# Minibinder design against a YdhG-like domain-containing protein

The target is a YdhG-like domain-containing protein from Betaproteobacteria.

Target sequence: MQDERIAALLQDISLSSDRLYAIVHAVRRMVLATGDDVTEQVKYGGILFGAPQPFCGVFAYASHVSIEFSHGASLPDEFGLLEGKGKLRRHLKLHGVDDIGTRQLGHYVSLAYASAKP

Starting binder: GILDKAIEEADGNDDAYFFLHHLKRKLGGNENPSEEEYANAIRDILKTNDPSDVIEVGEAILHFFDEDDEYYEKAKQLGELVLKLAKEEKAKQ

In silico complex, binder last:
Amino acid sequence: MQDERIAALLQDISLSSDRLYAIVHAVRRMVLATGDDVTEQVKYGGILFGAPQPFCGVFAYASHVSIEFSHGASLPDEFGLLEGKGKLRRHLKLHGVDDIGTRQLGHYVSLAYASAKP
Amino acid sequence: GILDKAIEEADGNDDAYFFLHHLKRKLGGNENPSEEEYANAIRDILKTNDPSDVIEVGEAILHFFDEDDEYYEKAKQLGELVLKLAKEEKAKQ
């Protein structure tokens, strides 16, 4: 079940790094709170969020957490904080929980969620 | 190397993009992994991911590069290995 897979993923991250776990946990809570229709699934070591199509994902890497926007190039980037050189994909790198605020994650998640709605 | 180039080609394909990143991480930054090292990492990914999705990733990798691209042969080897192992895993289910 996805609930069990989410719990197992979060436990694995927690065993390797309290810092990365705190970021992933905080990001997950923020994204789930964006809308009642937000779904989540574990794939490839991260969590993909959809409504119902994927609109962002959270991935813990060795030294940072990456927030991935598959169509991030089409999002308004008024703060200029989106990273990446792809034609479609953008991301934000987070090194601590404080980066959630200072990198305007809530702003970009809300935009990606809204763009995923029919 | 081949993983970095394939990640670039996977830009709009979430399954391929995240599979390739996960594979790169499991290889620990080894820029020249052996076929066995690739195979072990791919089998590890298949333990927790749907083999049908991984089959689609393997098929996508085979089409990332034209035959005259310097990465064509390495991408072909990688895509064929991904397909082989994912199909073997699916057959067990």

All structures and binding changes described here are computational predictions, not experimental observations.

## Helix 2 and the loop after helix 3

Round 1 makes Phe18→Tyr in the binder's helix 2, where the phenylalanine rests against the target's Tyr44, Leu48, Phe59 and Glu68. Taken alone, this variant is predicted to bind more tightly than the starting design, and it is carried forward. Tyrosine keeps those contacts and adds a hydrogen bond to the target's Arg89, although the binder's Asp11 loses its backbone hydrogen bond to that arginine. The hydroxyl probably helps by reaching a polar partner while the ring still covers the hydrophobic patch.

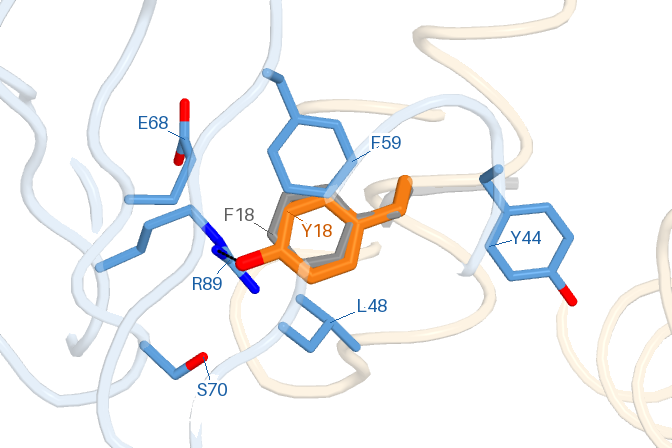
Phe18→Tyr beside the target's Tyr44, Leu48, Phe59, Glu68 and Arg89, with the old side chain in gray, the new one in orange and target residues in blue. The close-ups each come from a single predicted structure, whose polar contacts are dashed; some don't hold up in repeat predictions, and the text doesn't count them.

Round 2 tries Tyr18→Gly, removing the ring on that patch and its bond to Arg89. The predicted binding verdict is strongly unfavorable. The variant cannot be placed reliably on the target. Glycine likely leaves a gap in the interface, and its flexibility may also loosen the helix.

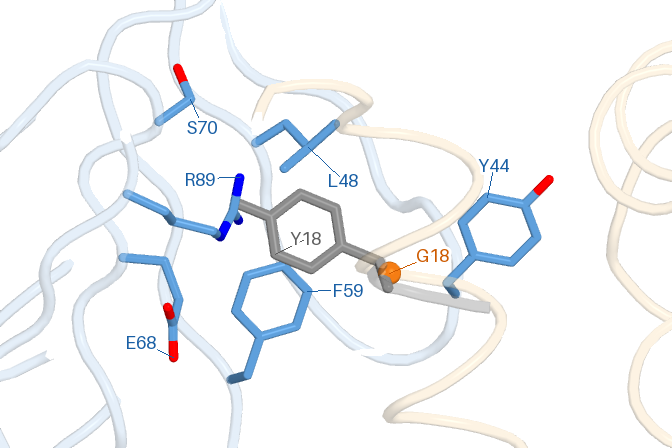
Tyr18→Gly with the target's Tyr44, Leu48, Phe59, Glu68 and Arg89.

Round 3 tests Asn49→Met in the loop after helix 3. The asparagine lies against the target's Tyr44 and hydrogen-bonds to its backbone. The mutation makes predicted binding much weaker, and no dependable bound arrangement emerges. Methionine is longer and has no amide, so it may suit neither the space nor the backbone partner.

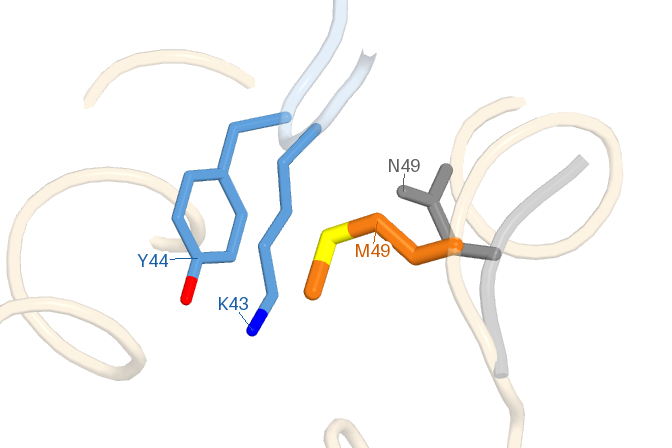
Asn49→Met near the target's Lys43 and Tyr44.

## Charged positions on helices 2 and 4

Round 4 introduces Asp15→Glu in helix 2. The aspartate forms a salt bridge with the target's Lys43 and touches Tyr44. On its own, the variant is expected to bind more tightly than the best design so far, which it replaces. Glutamate keeps both interactions and adds a hydrogen bond to Tyr44, while the binder's His22 gains one to the Tyr44 backbone. The extra methylene plausibly lets the carboxylate reach both target residues.

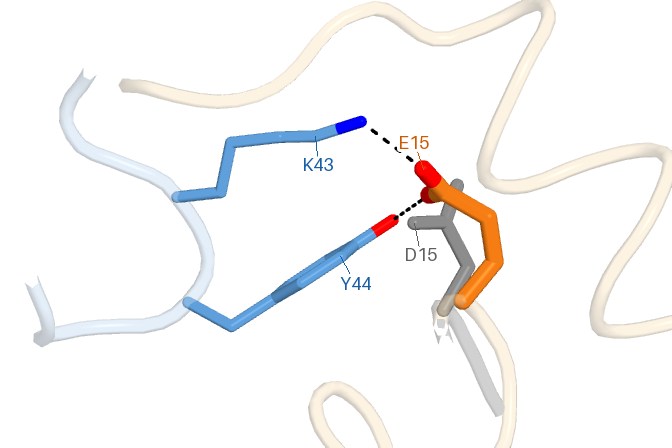
Asp15→Glu beside the target's Lys43 and Tyr44.

Round 5 makes Glu59→Lys in helix 4, at a binder position with no consistent target contact. Here the computed verdict is neutral, and the mutation is not kept. Lysine finds no steady partner either, which probably explains why reversing the charge matters so little.

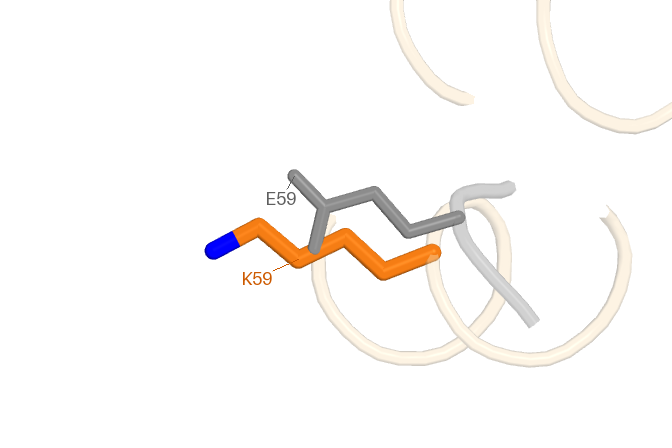
Glu59→Lys, with no target residue close enough to be drawn.

Round 6 combines Glu15→Leu + Arg25→Met + Asp53→Met. The binder's Glu15 and Asp53 (helix 4) both form salt bridges with the target's Lys43, and Glu15 also bonds to Tyr44. Arg25, in helix 2, touches the target's Tyr61 and hydrogen-bonds to the Ala60 backbone. Together the mutations make modelled binding far weaker, leaving the binder's placement uncertain. Depriving Lys43 of its acidic partners is a plausible cause, but no single mutation can be blamed.

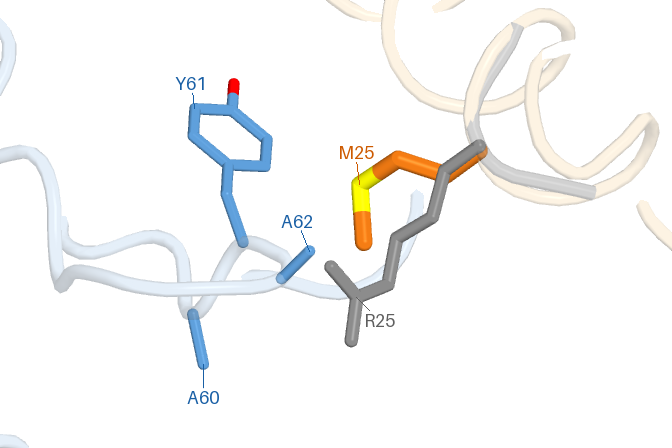
Arg25→Met near the target's Ala60, Tyr61 and Ala62, with the variant laid onto the earlier design's pose.

## Across the target's strands to its Tyr61 loop

Round 7 tries Tyr18→Glu, replacing the binder ring that lies on the target's Tyr44, Leu48, Phe59 and Glu68 and bonds to Arg89. Taken alone, the variant is predicted to bind far less tightly than the best design so far. It yields no trustworthy complex. Glutamate could in principle pair with Arg89, but it would bring a negative charge against hydrophobic residues and close to Glu68. As with glycine, losing the ring is probably costly.

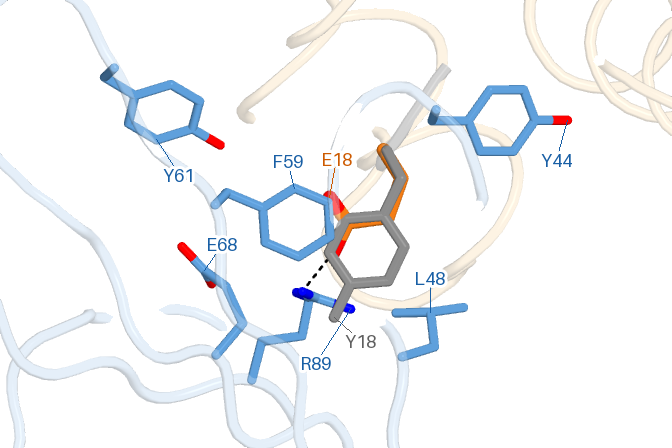
Tyr18→Glu among the target's Tyr44, Leu48, Phe59, Tyr61, Glu68 and Arg89.

Round 8 tests Tyr17→Lys in helix 2, where the tyrosine leans on the target's Arg89. For this mutation, the predicted verdict is heavily unfavorable, and the binder settles into no clear position. An aromatic ring can lie comfortably against an arginine, whereas lysine likely sets one positive charge beside another.

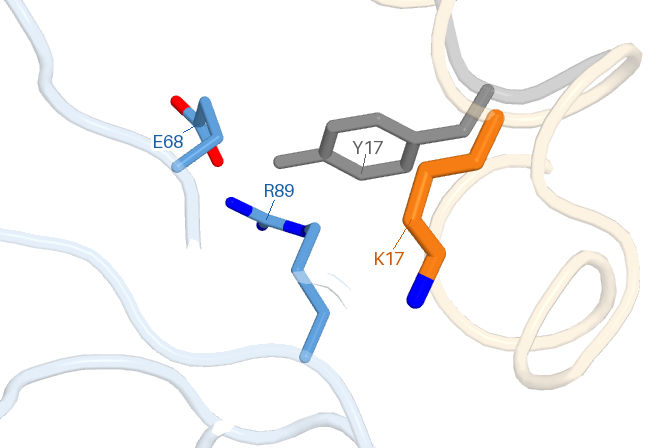
Tyr17→Lys near the target's Glu68 and Arg89.

Round 9 combines His21→Gln + Arg25→Phe + Val57→Ser. The binder's His21 and Arg25, both in helix 2, touch the target's Tyr61, and Arg25 also bonds to the Ala60 backbone. Val57, in helix 4, only grazes the target's Tyr44. The combination makes predicted binding much stronger and becomes the best design so far.

Gln21 stays against Tyr61, and Ser57 remains at the fringe of Tyr44. Phe25 gives up the hydrogen bond but lies against both Tyr61 and Ala62. A broad nonpolar ring may suit this target loop better than a flexible, charged chain, though this round cannot divide the credit among the mutations.

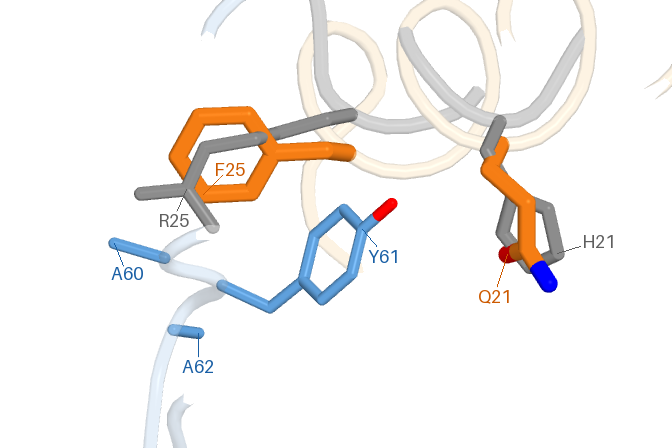
Arg25→Phe + His21→Gln beside the target's Ala60, Tyr61 and Ala62.

## The binder's loops and the end of helix 3

Round 10 makes Asp11→Trp in the loop before helix 2. The aspartate nestles against the target's Gly86, Leu88 and Arg89 and hydrogen-bonds to the backbone of Lys87, Leu88 and Arg89. By itself, the mutation is expected to leave the binder much less tightly bound than the best design so far. No reliable binding geometry is found. A small carboxylate is well suited to a run of backbone NH groups, and a bulky indole probably can neither fit there nor replace those bonds.

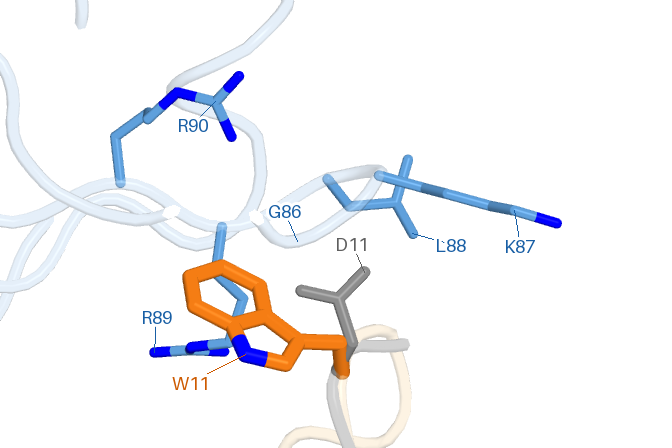
Asp11→Trp at the target's loop from Gly86 to Arg90, with the variant laid onto the earlier design's pose.

Round 11 tries Thr48→Ile at the end of helix 3, where the binder's backbone hydrogen-bonds to the target's Arg5. Looking at this mutation, the computed verdict is strongly unfavorable.

Isoleucine keeps that bond and adds contacts with the target's Ala8, Leu9 and Asp12. The binder also gains a salt bridge from Lys26 to Asp12, a contact from His22 to Gly45 and a backbone hydrogen bond from Asn49 to Arg5. However, the binder's Asp11 loses its contact with Gly86 and its bonds to the Lys87 and Leu88 backbone. The binder seems to shift toward the target's N-terminal helix, gaining contacts that are worth less than the loop grip it gives up.

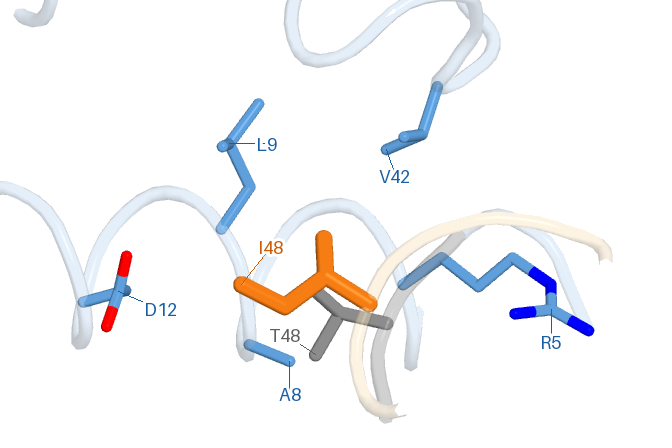
Thr48→Ile near the target's Arg5, Ala8, Leu9, Asp12 and Val42, with the old binder laid onto the new pose.

Round 12 tests Asn49→His, changing the binder residue that touches the target's Tyr44 and bonds to its backbone. The mutation makes modelled binding far weaker. Histidine preserves both interactions, but the neighboring Thr48 loses its backbone bond to the target's Arg5. The larger ring may nudge this part of the binder out of place, although the contacts do not fully explain so large a drop.

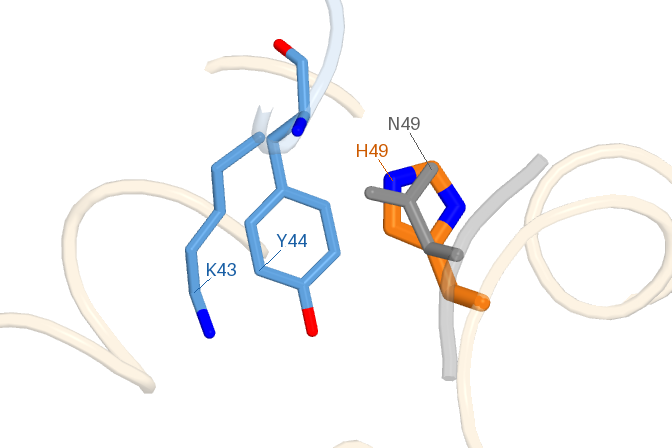
Asn49→His beside the target's Lys43 and Tyr44.

## Around the target's Tyr44, Tyr61 and Arg89

Round 13 introduces Phe19→Met in helix 2, where the phenylalanine sits against the target's Tyr44. Taken alone, the variant is predicted to bind about as tightly as the best design so far, so Phe19 stays. Methionine makes the same contact, suggesting that this position can use a sizable nonpolar side chain without needing a ring.

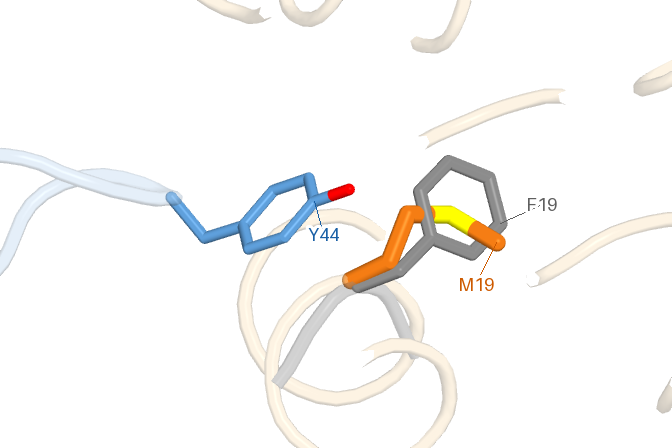
Phe19→Met beside the target's Tyr44.

Round 14 makes Asn49→Gln, lengthening the binder side chain that meets the target's Tyr44 and its backbone. The predicted verdict is very unfavorable, with no well-defined complex. Glutamine retains the amide, so polarity alone appears insufficient. Together with the methionine and histidine results, this suggests that the site depends on asparagine's short reach and shape.

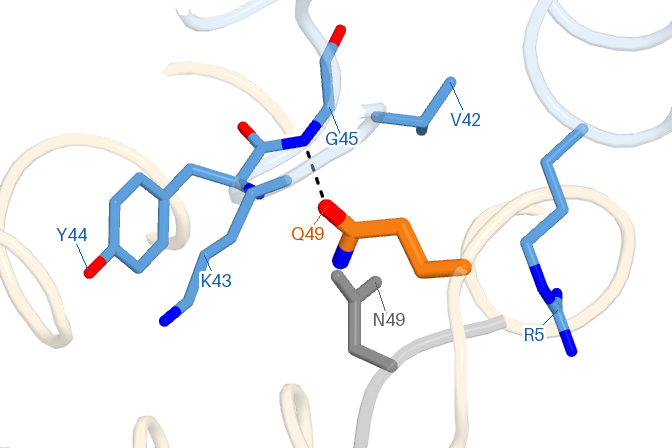
Asn49→Gln near the target's Arg5, Val42, Lys43, Tyr44 and Gly45.

Round 15 tries Phe25→Ser, removing the binder ring that covers the target's Tyr61 and Ala62. This makes predicted binding weaker. Serine still touches Tyr61 but no longer reaches Ala62, and the smaller contact surface is the likely cost. The result supports a role for Phe25 in round 9, without showing what the accompanying mutations contribute.

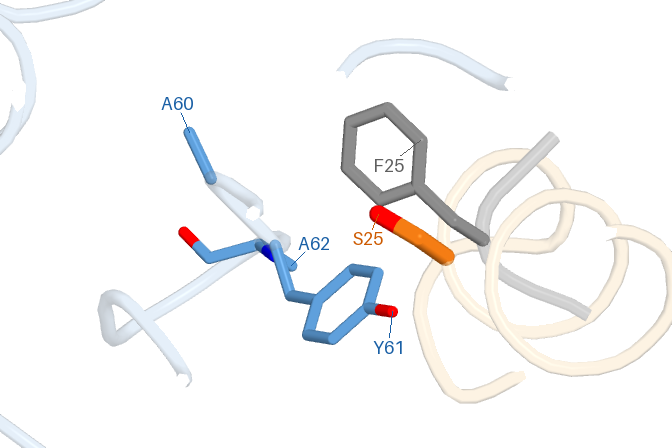
Phe25→Ser near the target's Ala60, Tyr61 and Ala62.

Round 16 tests Asp11→Gln at the binder residue that grips the target's loop from Gly86 to Arg89. On its own, the variant is expected to bind far less tightly than the best design so far. Glutamine is left with only a hydrogen bond from its own backbone to Arg89. Since both a polar replacement and a bulky aromatic one fare poorly, aspartate's short length and negative charge probably matter here.

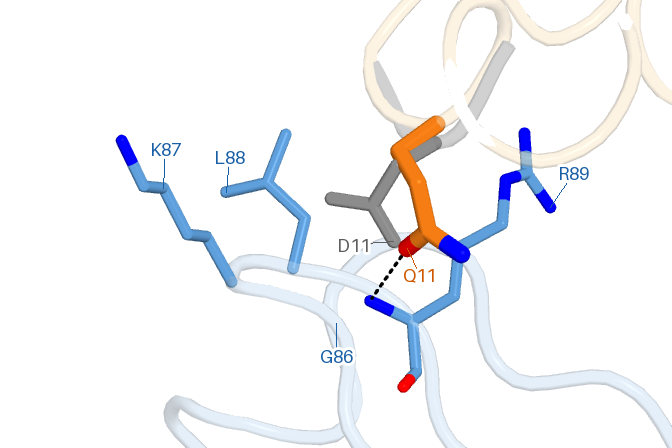
Asp11→Gln beside the target's Gly86, Lys87, Leu88 and Arg89.

## The whole interface

The best design overall comes from round 9 and carries Asp15→Glu + Phe18→Tyr + His21→Gln + Arg25→Phe + Val57→Ser. It is predicted to bind much more strongly than the starting design, and its interface is modelled with confidence.

Final binder: GILDKAIEEADGNDEAYYFLQHLKFKLGGNENPSEEEYANAIRDILKTNDPSDVIESGEAILHFFDEDDEYYEKAKQLGELVLKLAKEEKAKQ

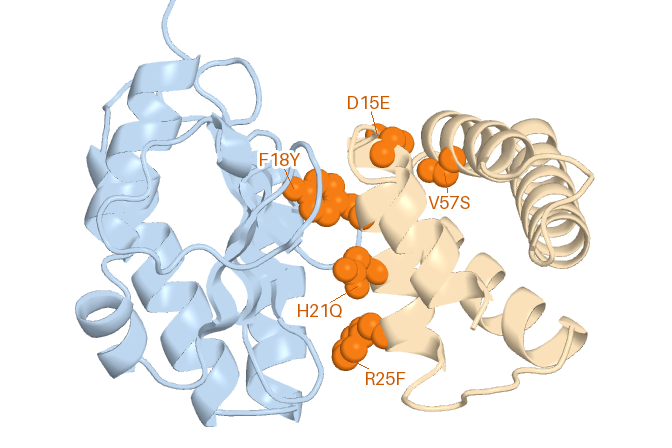
The final complex, with the target in pale blue, the binder in pale orange and the side chains that differ from the start as orange spheres.

## What this target wants from a binder

The predictions favor aromatic side chains along the binder's helix 2. Tyr18 covers the target's Tyr44, Leu48 and Phe59 while bonding to Arg89. Tyr17 lies against Arg89 and, in the final design, hydrogen-bonds to Glu68. Phe25 covers Tyr61 and Ala62. Position 19 accepts either phenylalanine or methionine.

Around these rings, the predictions favor polar groups of the right length: the binder's Asp11 at the backbone of the target's Lys87 to Arg89, Asn49 at the Tyr44 backbone, and Glu15 reaching both Lys43 and Tyr44. The binder's Asp53 and Asp14 add salt bridges to Lys43 and Arg89 respectively, though neither is tested alone.

The predictions argue against enlarging the binder's Asp11 or Asn49, trading its rings at 17, 18 or 25 for the charged or small residues tried, and placing isoleucine at 48. They favor keeping the hold on the target's Lys87 to Arg89 loop over gaining new contacts on its N-terminal helix.